The target is a (2Fe-2S) ferredoxin domain-containing protein from Bdellovibrionales.

Target sequence: MKTYNTPWSTGSIFICSKCGGSFDNPEMAEKLKTELRIHLKDQDGNKKIRVMVSGCLNVCIDNEQAVVYQPVSGVTETFTIGSNLEENIQEMKGILGKKLESV

Starting minibinder sequence: MSEKDVKENVMMIGKDMLEAYAEAPNGDASEESLDKVNPEEFGQAVSHKIMDVFKGLGMSEETLKNAEKVLSEVEQNPKEFKDEVKKEMS

Modelled complex:
């Protein structure tokens, strides 16, 4: 089995850049990326989980922010978070903490 | 998903991956570090990442066919792809 080297060791997060249009916050994905990368750096997780912004991944739901987690090994996860930036940051910090604790 | 939507994802994810590969040695994506990223390895990595994401999400055969078409150009022209991605990073 061949694997491809990536700079991250645990997985990657994709935040859909299109969802914000449905709740009048088109910059939601970029704001989340910025804040979550700061958080990950504080947790020594910035080389473990790479937070990215993507285009449409066909997972958008009206009035919710779609997020995809792709672990380096394992099953790709899709989920949504709300439309409030501060609440989304806190929810994502919790999710990332759980991913970082996994072995 | 159309070829346009595929290309948008390729460029957005490619931009981040180029930054990540450039940052890995020294922690920042300087112009020098960006120039040192091997375009053939970069193009292959983006191509495989995109296909892995799309397959993991269970995207349709039509979407995967469109992705293969877009990504074949990335793999055949990796230097041009890297240059295009760098242009988007400014």
């Amino acid at each position: 089995m061949k694997t491809y080297n990536t700079p991250w060791s645990t997985g990657s997060i994709f935040i859909c850049s299109k969802c914000g249009g449905s709740f009048d916050n088109p910059e939601m994905a970029e704001k989340l990326k910025t804040e979550l990368r700061i958080h990950l750096k504080d947790q020594d997780g910035n080389k473990k989980i790479r937070v990215m912004v993507s285009g449409c991944l066909n997972v958008c739901i009206d009035n919710e922010q779609a997020v995809v987690y792709q672990p380096v090994s394992g099953v790709t996860e899709t989920f949504t978070i709300g439309s409030n930036l501060e609440e989304n940051i806190q929810e994502m910090k919790g999710i990332l903490g759980k991913k970082l604790e996994s072995v | 998903m159309s070829e346009k939507d595929v290309k948008e994802n390729v460029m957005m994810i490619g931009k981040d991956m180029l930054e990540a590969y450039a940052e890995a040695p020294n922690g920042d994506a300087s112009e020098e570090s960006l120039d040192k990223v091997n375009p053939e390895e970069f193009g292959q990595a983006v191509s495989h990442k995109i296909m892995d994401v799309f397959k993991g999400l269970g995207m349709s055969e039509e979407t995967l066919k469109n992705a293969e078409k877009v990504l074949s150009e990335v793999e055949q022209n990796p230097k041009e792809f890297k240059d295009e991605v760098k242009k988007e990073m400014s």

All target–binder structures are modeled, and the binding outcomes drawn from them are predictions, not measurements.

## Candidate 1: N9D, V53Y

In the starting design, the initial template, binder Asn9 (helix 1) hydrogen-bonds to the backbone of target Gly55 and Cys56. Binder Val53 (helix 3) contacts target Phe14 and Gln70. The substitutions are predicted to be damaging. Asp9 keeps only the Gly55 bond, and Tyr53 trades Gln70 for target Ser54 and Leu57. Either the lost bond or the added bulk may be responsible.

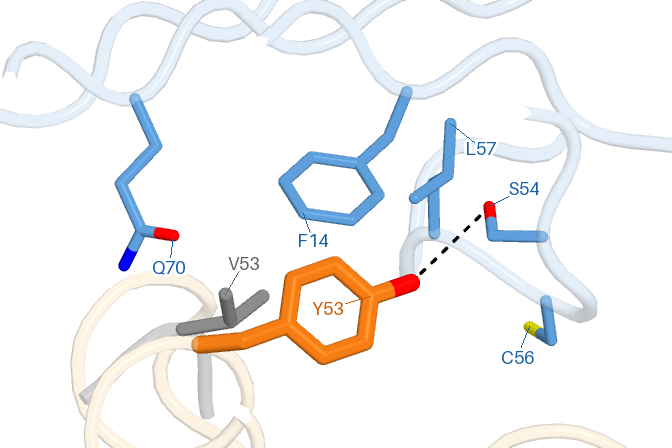
V53Y near target Phe14, Ser54 and Gln70, with the old side chain gray, the new orange and target residues blue. Throughout, dashed lines are the polar contacts of just the one model drawn; the text counts only contacts that most of the models share.

## Candidate 2: E8K, D16G

On helix 1, Glu8 forms a salt bridge with target Lys18, and Asp16 with target Arg37 and Arg50. Replacing both is predicted to be tolerated, and the template stays unchanged. These bridges disappear, but binder Glu19 pairs with Arg37, perhaps compensating.

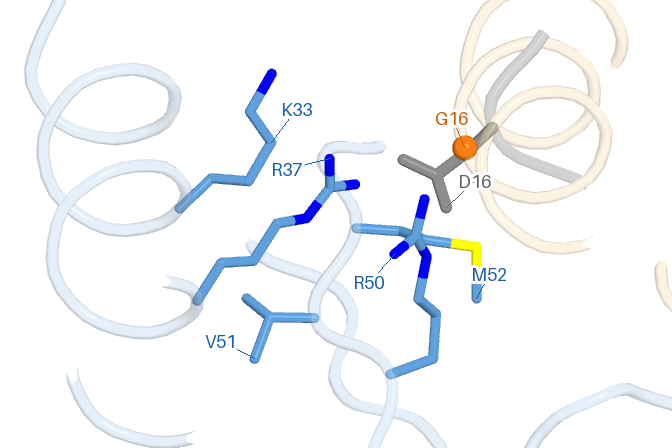
D16G beside target Arg37, Arg50 and Met52.

## Candidate 3: Y21F, P25K, K49M

Tyr21 (helix 1) contacts target Asn5, Thr6 and Pro7, while Pro25 has no stable partner. Lys49 (helix 3) hydrogen-bonds to target Ser12 and Gln70 and lies against Phe14. The combination is predicted to be advantageous and becomes the template. Phe21 retains Pro7, Lys25 remains unengaged, and Met49 nestles among target Tyr4, Trp8, Phe14 and Met52. This aromatic patch probably prefers a nonpolar group to a charge, although no substitution is isolated.

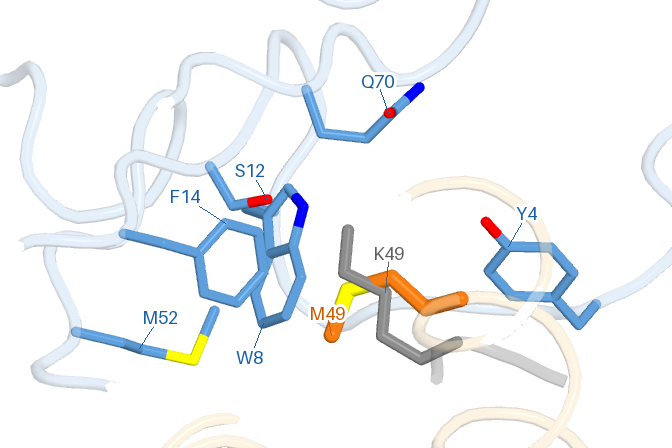
K49M among target Tyr4, Trp8, Phe14 and Met52.

## Candidate 4: D16S, M49G, F54Q

Binder Asp16 pairs with the target arginines, Met49 occupies the aromatic patch, and Phe54 (helix 3) grazes target Leu57. This set is predicted to be severely damaging. Ser16 exchanges salt bridges for a bond to the target Val53 backbone, and Gln54 makes no lasting contact. Gly49 leaves the patch empty, plausibly a major cost.

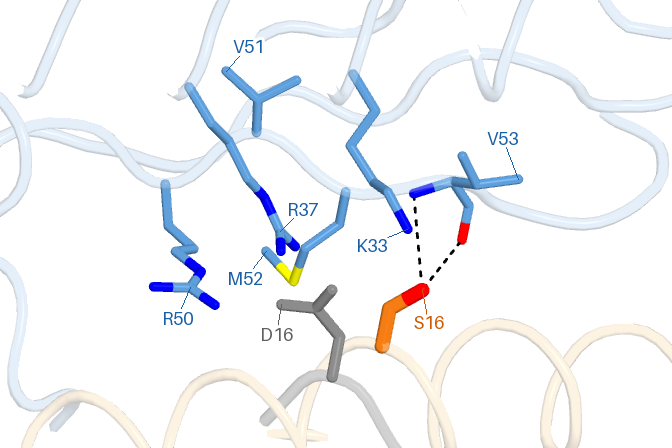
D16S near target Arg37, Arg50 and Val53.

## Candidate 5: Q44L, M49I

On helix 3, Gln44 only brushes target Tyr4, while Met49 sits in the aromatic patch. Predicted to be advantageous, both substitutions enter the template. Leu44 now rests on Tyr4, and Ile49 keeps target Tyr4, Trp8 and Phe14. Added nonpolar coverage and a less flexible side chain at 49 may both help.

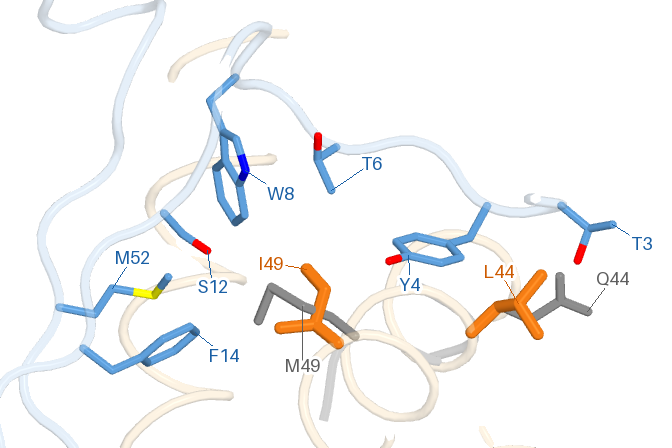
M49I and Q44L with target Tyr4, Trp8 and Phe14.

## Candidate 6: N9I, D16G, V53I

Binder Asn9 bonds to the target backbone, Asp16 pairs with target Lys33, Arg37 and Arg50, and binder Val53 touches target Phe14 and Gln70. The changes are predicted to be strongly damaging. The backbone bonds and salt bridges vanish, although Ile53 adds target Val68. Since D16G is tolerated in candidate 2, losing the Asn9 amide is a plausible cause.

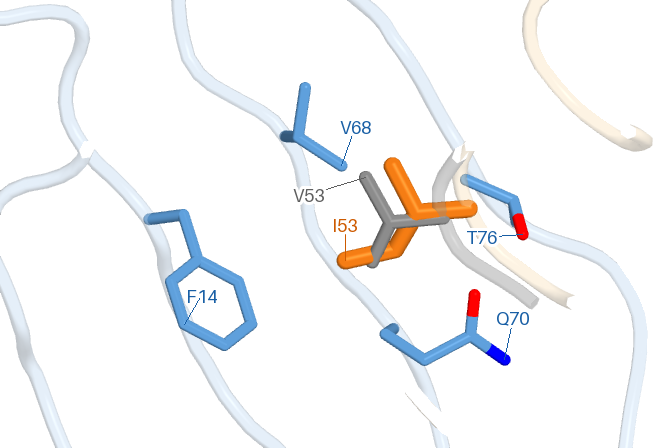
V53I against target Phe14, Val68 and Gln70.

## Candidate 7: F21L, I49M

Binder Phe21 rests on target Pro7, and binder Ile49 fills the aromatic patch. This pair is predicted to be damaging. Both replacements keep the same partners, so the difference may lie in fit. The result is consistent with isoleucine contributing to the gain in candidate 5.

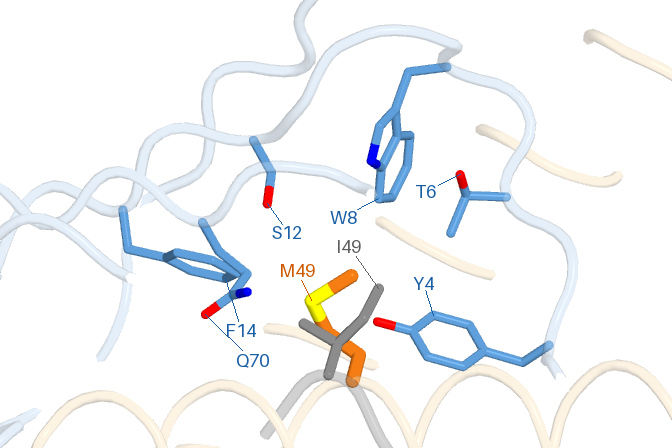
I49M beside target Tyr4, Trp8 and Phe14.

## Candidate 8: M12H, D16Y, E23Y

Along helix 1, Met12 covers target Val53, Ser54 and Gly55, while Asp16 and Glu23 both pair with target Arg50. The predicted effect is severely damaging. The binder cannot be placed reliably, so its new contacts are unknown. Three rings replacing a flexible chain and two acids may spoil both shape and charge matching.

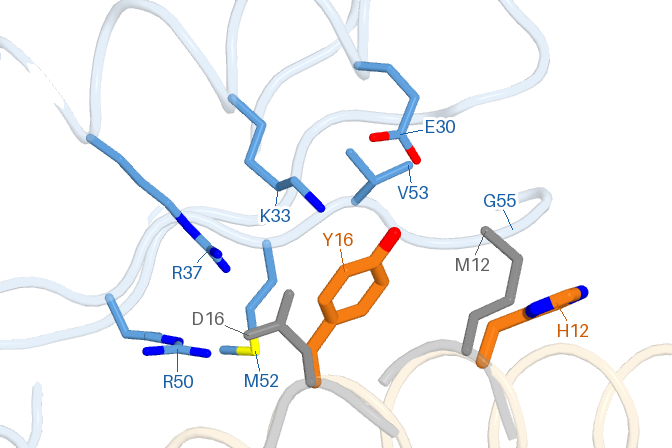
D16Y and M12H, overlaid on the template's pose, near target Arg37, Arg50 and Val53.

## Candidate 9: A20W, A45W

Ala20 (helix 1) contacts target Arg50, and Ala45 (helix 3) skims target Tyr4 and Asn5. Tryptophans here are predicted to be strongly damaging. Both reach target Pro7, which binder Phe21 loses, suggesting that large rings crowd out existing packing.

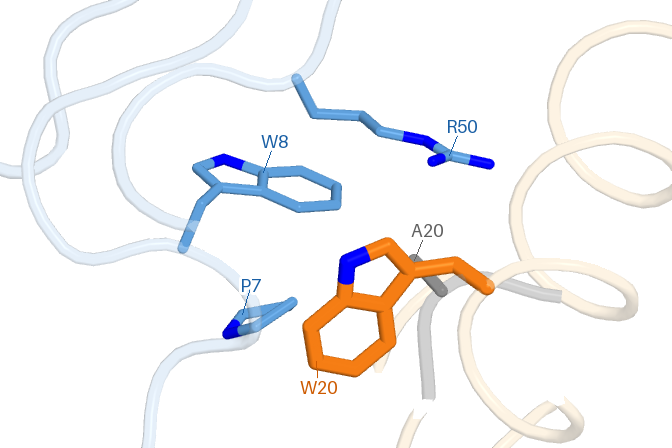
A20W with target Pro7, Trp8 and Arg50.

## Candidate 10: I13Q, A20D, E41Y

Ile13 (helix 1) lies against target Phe14 and Ser54, binder Ala20 meets target Arg50, and Glu41 (helix 3) scarcely reaches target Asn5. Together the substitutions are predicted to be highly damaging. Tyr41 finds no partner, and Asp20 takes over the arginine bridges from binder Asp16. Gln13 keeps its neighbors, but burying its polar amide against Phe14 is probably costly.

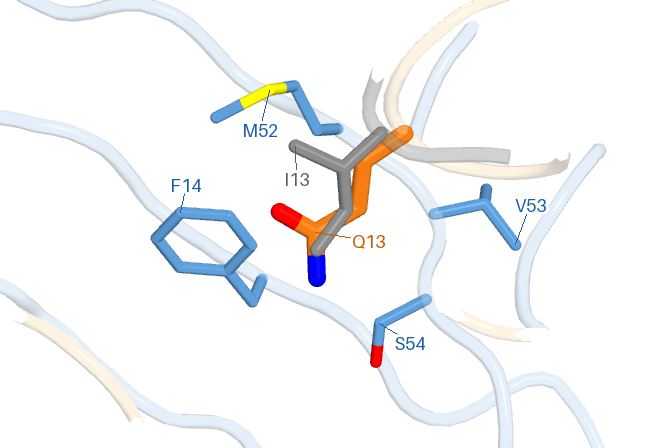
I13Q near target Phe14 and Ser54.

## Candidate 11: N9L, E23D, F54S

Binder Asn9 bonds to target Gly55 and Cys56, Glu23 pairs with target Arg50, and Phe54 lightly touches target Leu57. This candidate's changes are predicted to be damaging. Leu9 offers packing without the hydrogen bonds, while Asp23 and Ser54 lose contact. Aspartate may be too short to reach Arg50.

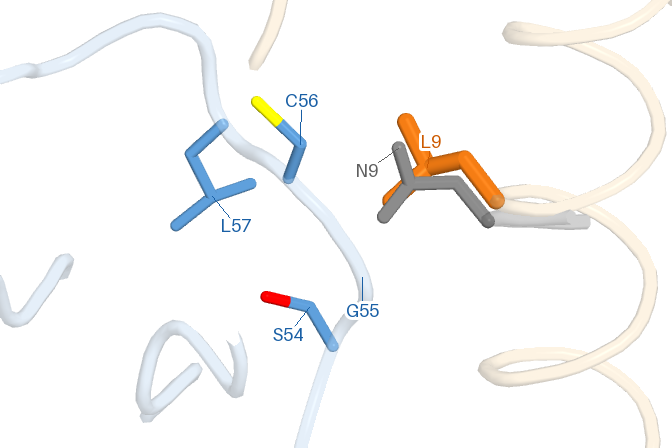
N9L beside target Gly55, Cys56 and Leu57.

## Candidate 12: E19P, D52H

Glu19 (helix 1) makes marginal contact with target Arg50, and Asp52 (helix 3) hydrogen-bonds to target Tyr4. Substituting both is predicted to be damaging. His52 preserves the bond, but Pro19 is unengaged and binder Glu23 loses its salt bridge. Proline, lacking a backbone amide hydrogen, likely distorts helix 1.

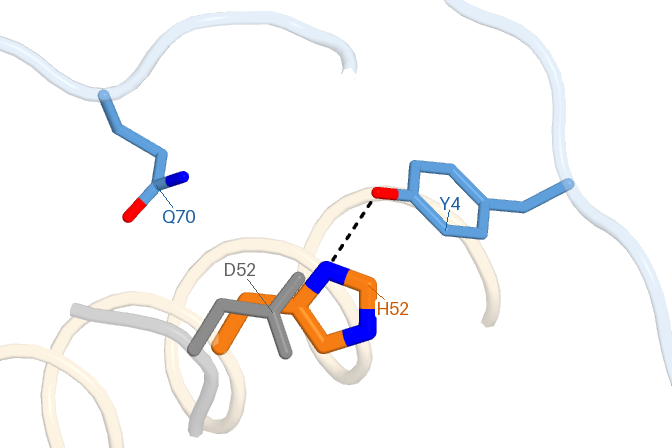
D52H with target Tyr4 and Gln70.

## Candidate 13: F21L, E23S, V53Y

Binder Phe21, Glu23 and Val53 engage target Pro7, Arg50 and Phe14, respectively. The trio of substitutions is predicted to be severely damaging. Leu21 keeps Pro7, Ser23 drops the bridge, and Tyr53 adds target Ser54, Leu57 and Val68. As in candidate 1, tyrosine's bulk may outweigh its new hydrogen bond to Ser54.

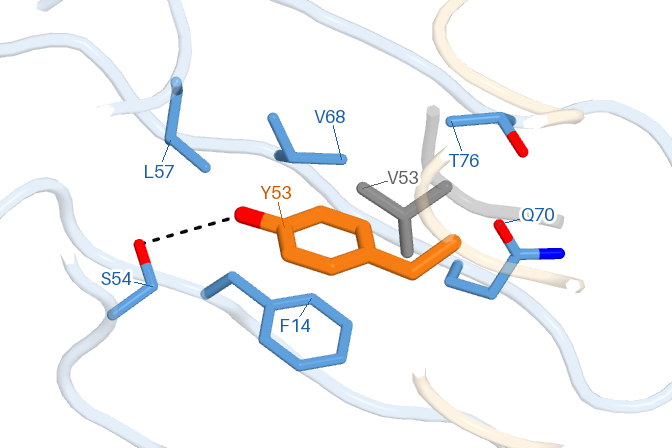
V53Y among target Phe14, Ser54, Leu57 and Val68.

## Candidate 14: M12K, D16Y

Binder Met12 spans target Val53 to Gly55, and binder Asp16 faces the target's basic cluster. A strongly damaging effect is predicted. Lys12 loses target Val53, and Tyr16 replaces the salt bridges with packing and a hydrogen bond to target Glu30. As in candidate 8, lost methionine packing or bulk at 16 could be responsible.

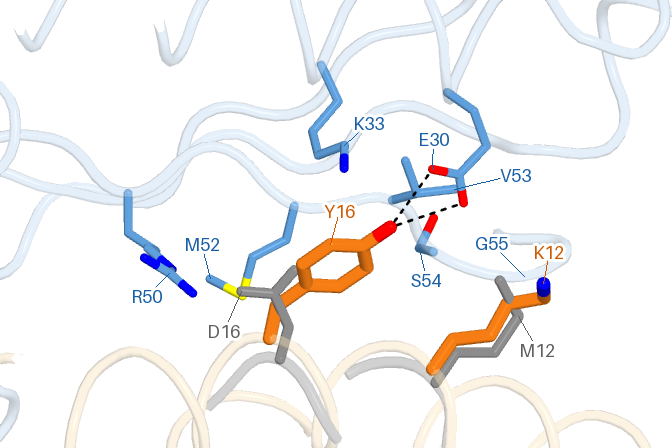
D16Y and M12K near target Glu30, Arg50 and Val53.

## Candidate 15: N9T, V53M, L57T

Binder Asn9 bonds to the target backbone, binder Val53 meets target Phe14 and Gln70, and binder Leu57 (helix 3) contacts target Leu57, Val68 and Thr78. These replacements are predicted to be damaging. Thr9 bonds only to target Gly55, Met53 swaps Gln70 for target Leu57, and Thr57 retains just Val68. Both threonines may lack the necessary reach.

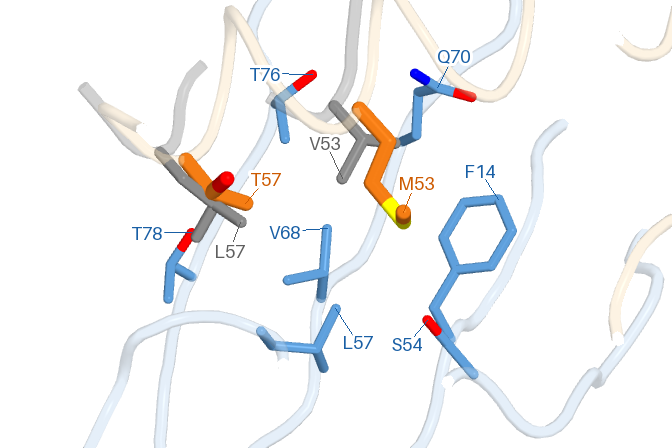
V53M and L57T beside target Phe14, Leu57 and Val68.

## Candidate 16: A24I, H48W, V53T

Ala24 (helix 1) grazes target Pro7. On helix 3, His48 contacts target Tyr4, and Val53 contacts target Phe14 and Gln70. The set is predicted to be damaging. Ile24 and Trp48 extend their contacts, but Thr53 keeps only Phe14 and binder Ile49 loses target Trp8. Peripheral gains apparently fail to offset poorer central packing.

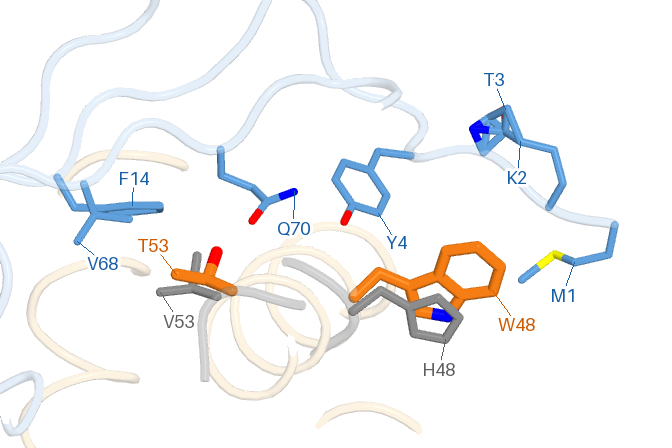
V53T and H48W with target Lys2, Tyr4 and Phe14.

## Candidate 17: K36L, G56A

Lys36 (helix 2) has no persistent target partner, and Gly56 (helix 3) just reaches target Thr76. The pair is predicted to be advantageous and joins the template. Ala56 rests against Thr76, binder Ile49 and Asp52 gain hydrogen bonds to target Gln70, and Leu36 remains unengaged. Alanine may fill a small gap and steady the helix; contacts do not explain any contribution from Leu36.

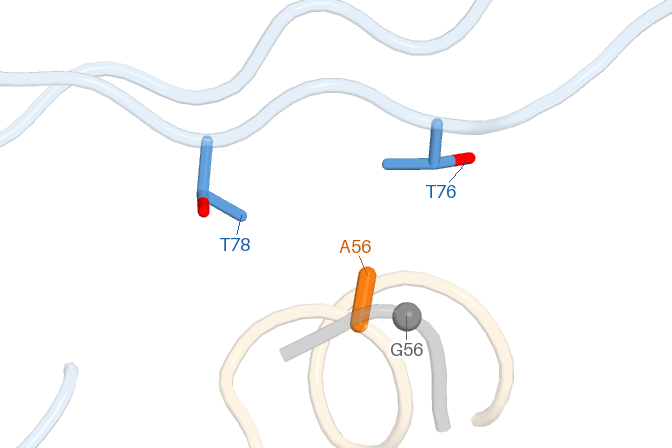
G56A near target Thr76 and Thr78.

## Candidate 18: N9K, I49Q, D52S

Binder Asn9 bonds to the target backbone, Ile49 occupies the aromatic patch, and Asp52 bonds to target Gln70 and Thr76. Changing all three is predicted to be highly damaging. Lys9 and Ser52 lose those bonds, while Gln49 adds bonds to target Tyr4, Ser12 and Gln70. These probably cannot repay the losses and the burial of a polar group.

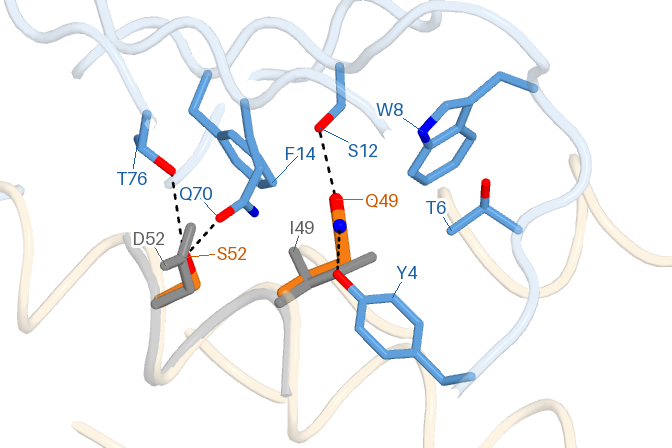
I49Q and D52S among target Tyr4, Ser12, Gln70 and Thr76.

## Candidate 19: D16I, L44N

Binder Asp16 pairs with target Arg37 and Arg50, and binder Leu44 covers target Tyr4. The substitutions are predicted to be severely damaging. Asn44 retains Tyr4 and bonds to the target Thr3 backbone. Ile16 contacts target Met52 and Val53 without salt bridges, and binder Asn9 and Met12 shed contacts, suggesting that helix 1 shifts.

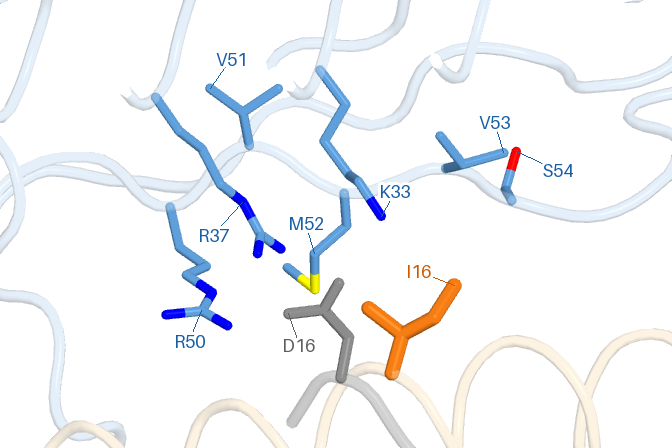
D16I beside target Arg37, Arg50, Met52 and Val53.

## Final design and target preferences

The best design is candidate 17, predicted to bind far better than the start. It carries Y21F, P25K, K36L, Q44L, K49I and G56A.

Final sequence: MSEKDVKENVMMIGKDMLEAFAEAKNGDASEESLDLVNPEEFGLAVSHIIMDVFKALGMSEETLKNAEKVLSEVEQNPKEFKDEVKKEMS

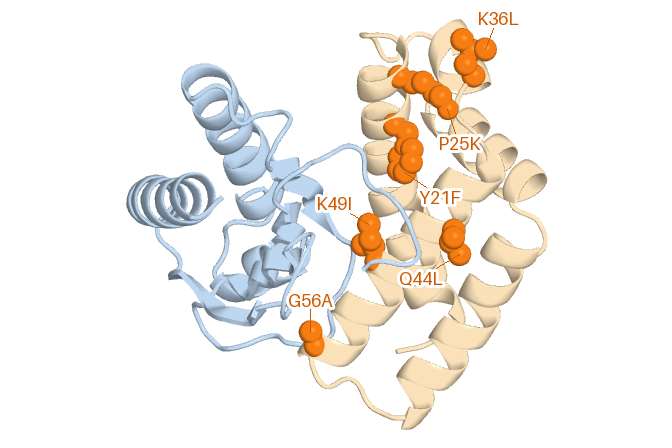
The final complex, with the target pale blue, the binder pale orange and side chains differing from the start as orange spheres.

The predictions favor compact nonpolar side chains on binder helix 3: isoleucine at 49 against target Tyr4, Trp8 and Phe14, leucine at 44 and 57, valine at 53 and alanine at 56. Binder Asp52 supplies hydrogen bonds alongside them.

On helix 1, they favor asparagine at 9 to bond with the target backbone, hydrophobic residues at 12 and 13, and phenylalanine at 21. Aspartate at 16 and glutamate at 23 complement the target's arginines, although glycine at 16 is tolerated in one combination.

Because every substitution occurs alongside others, these individual preferences are inferences. The predictions weigh against glycine or polar residues at 49, bulky residues at 16, 20, 45 or 53, proline at 19, and replacing Asn9, even when the change creates new contacts.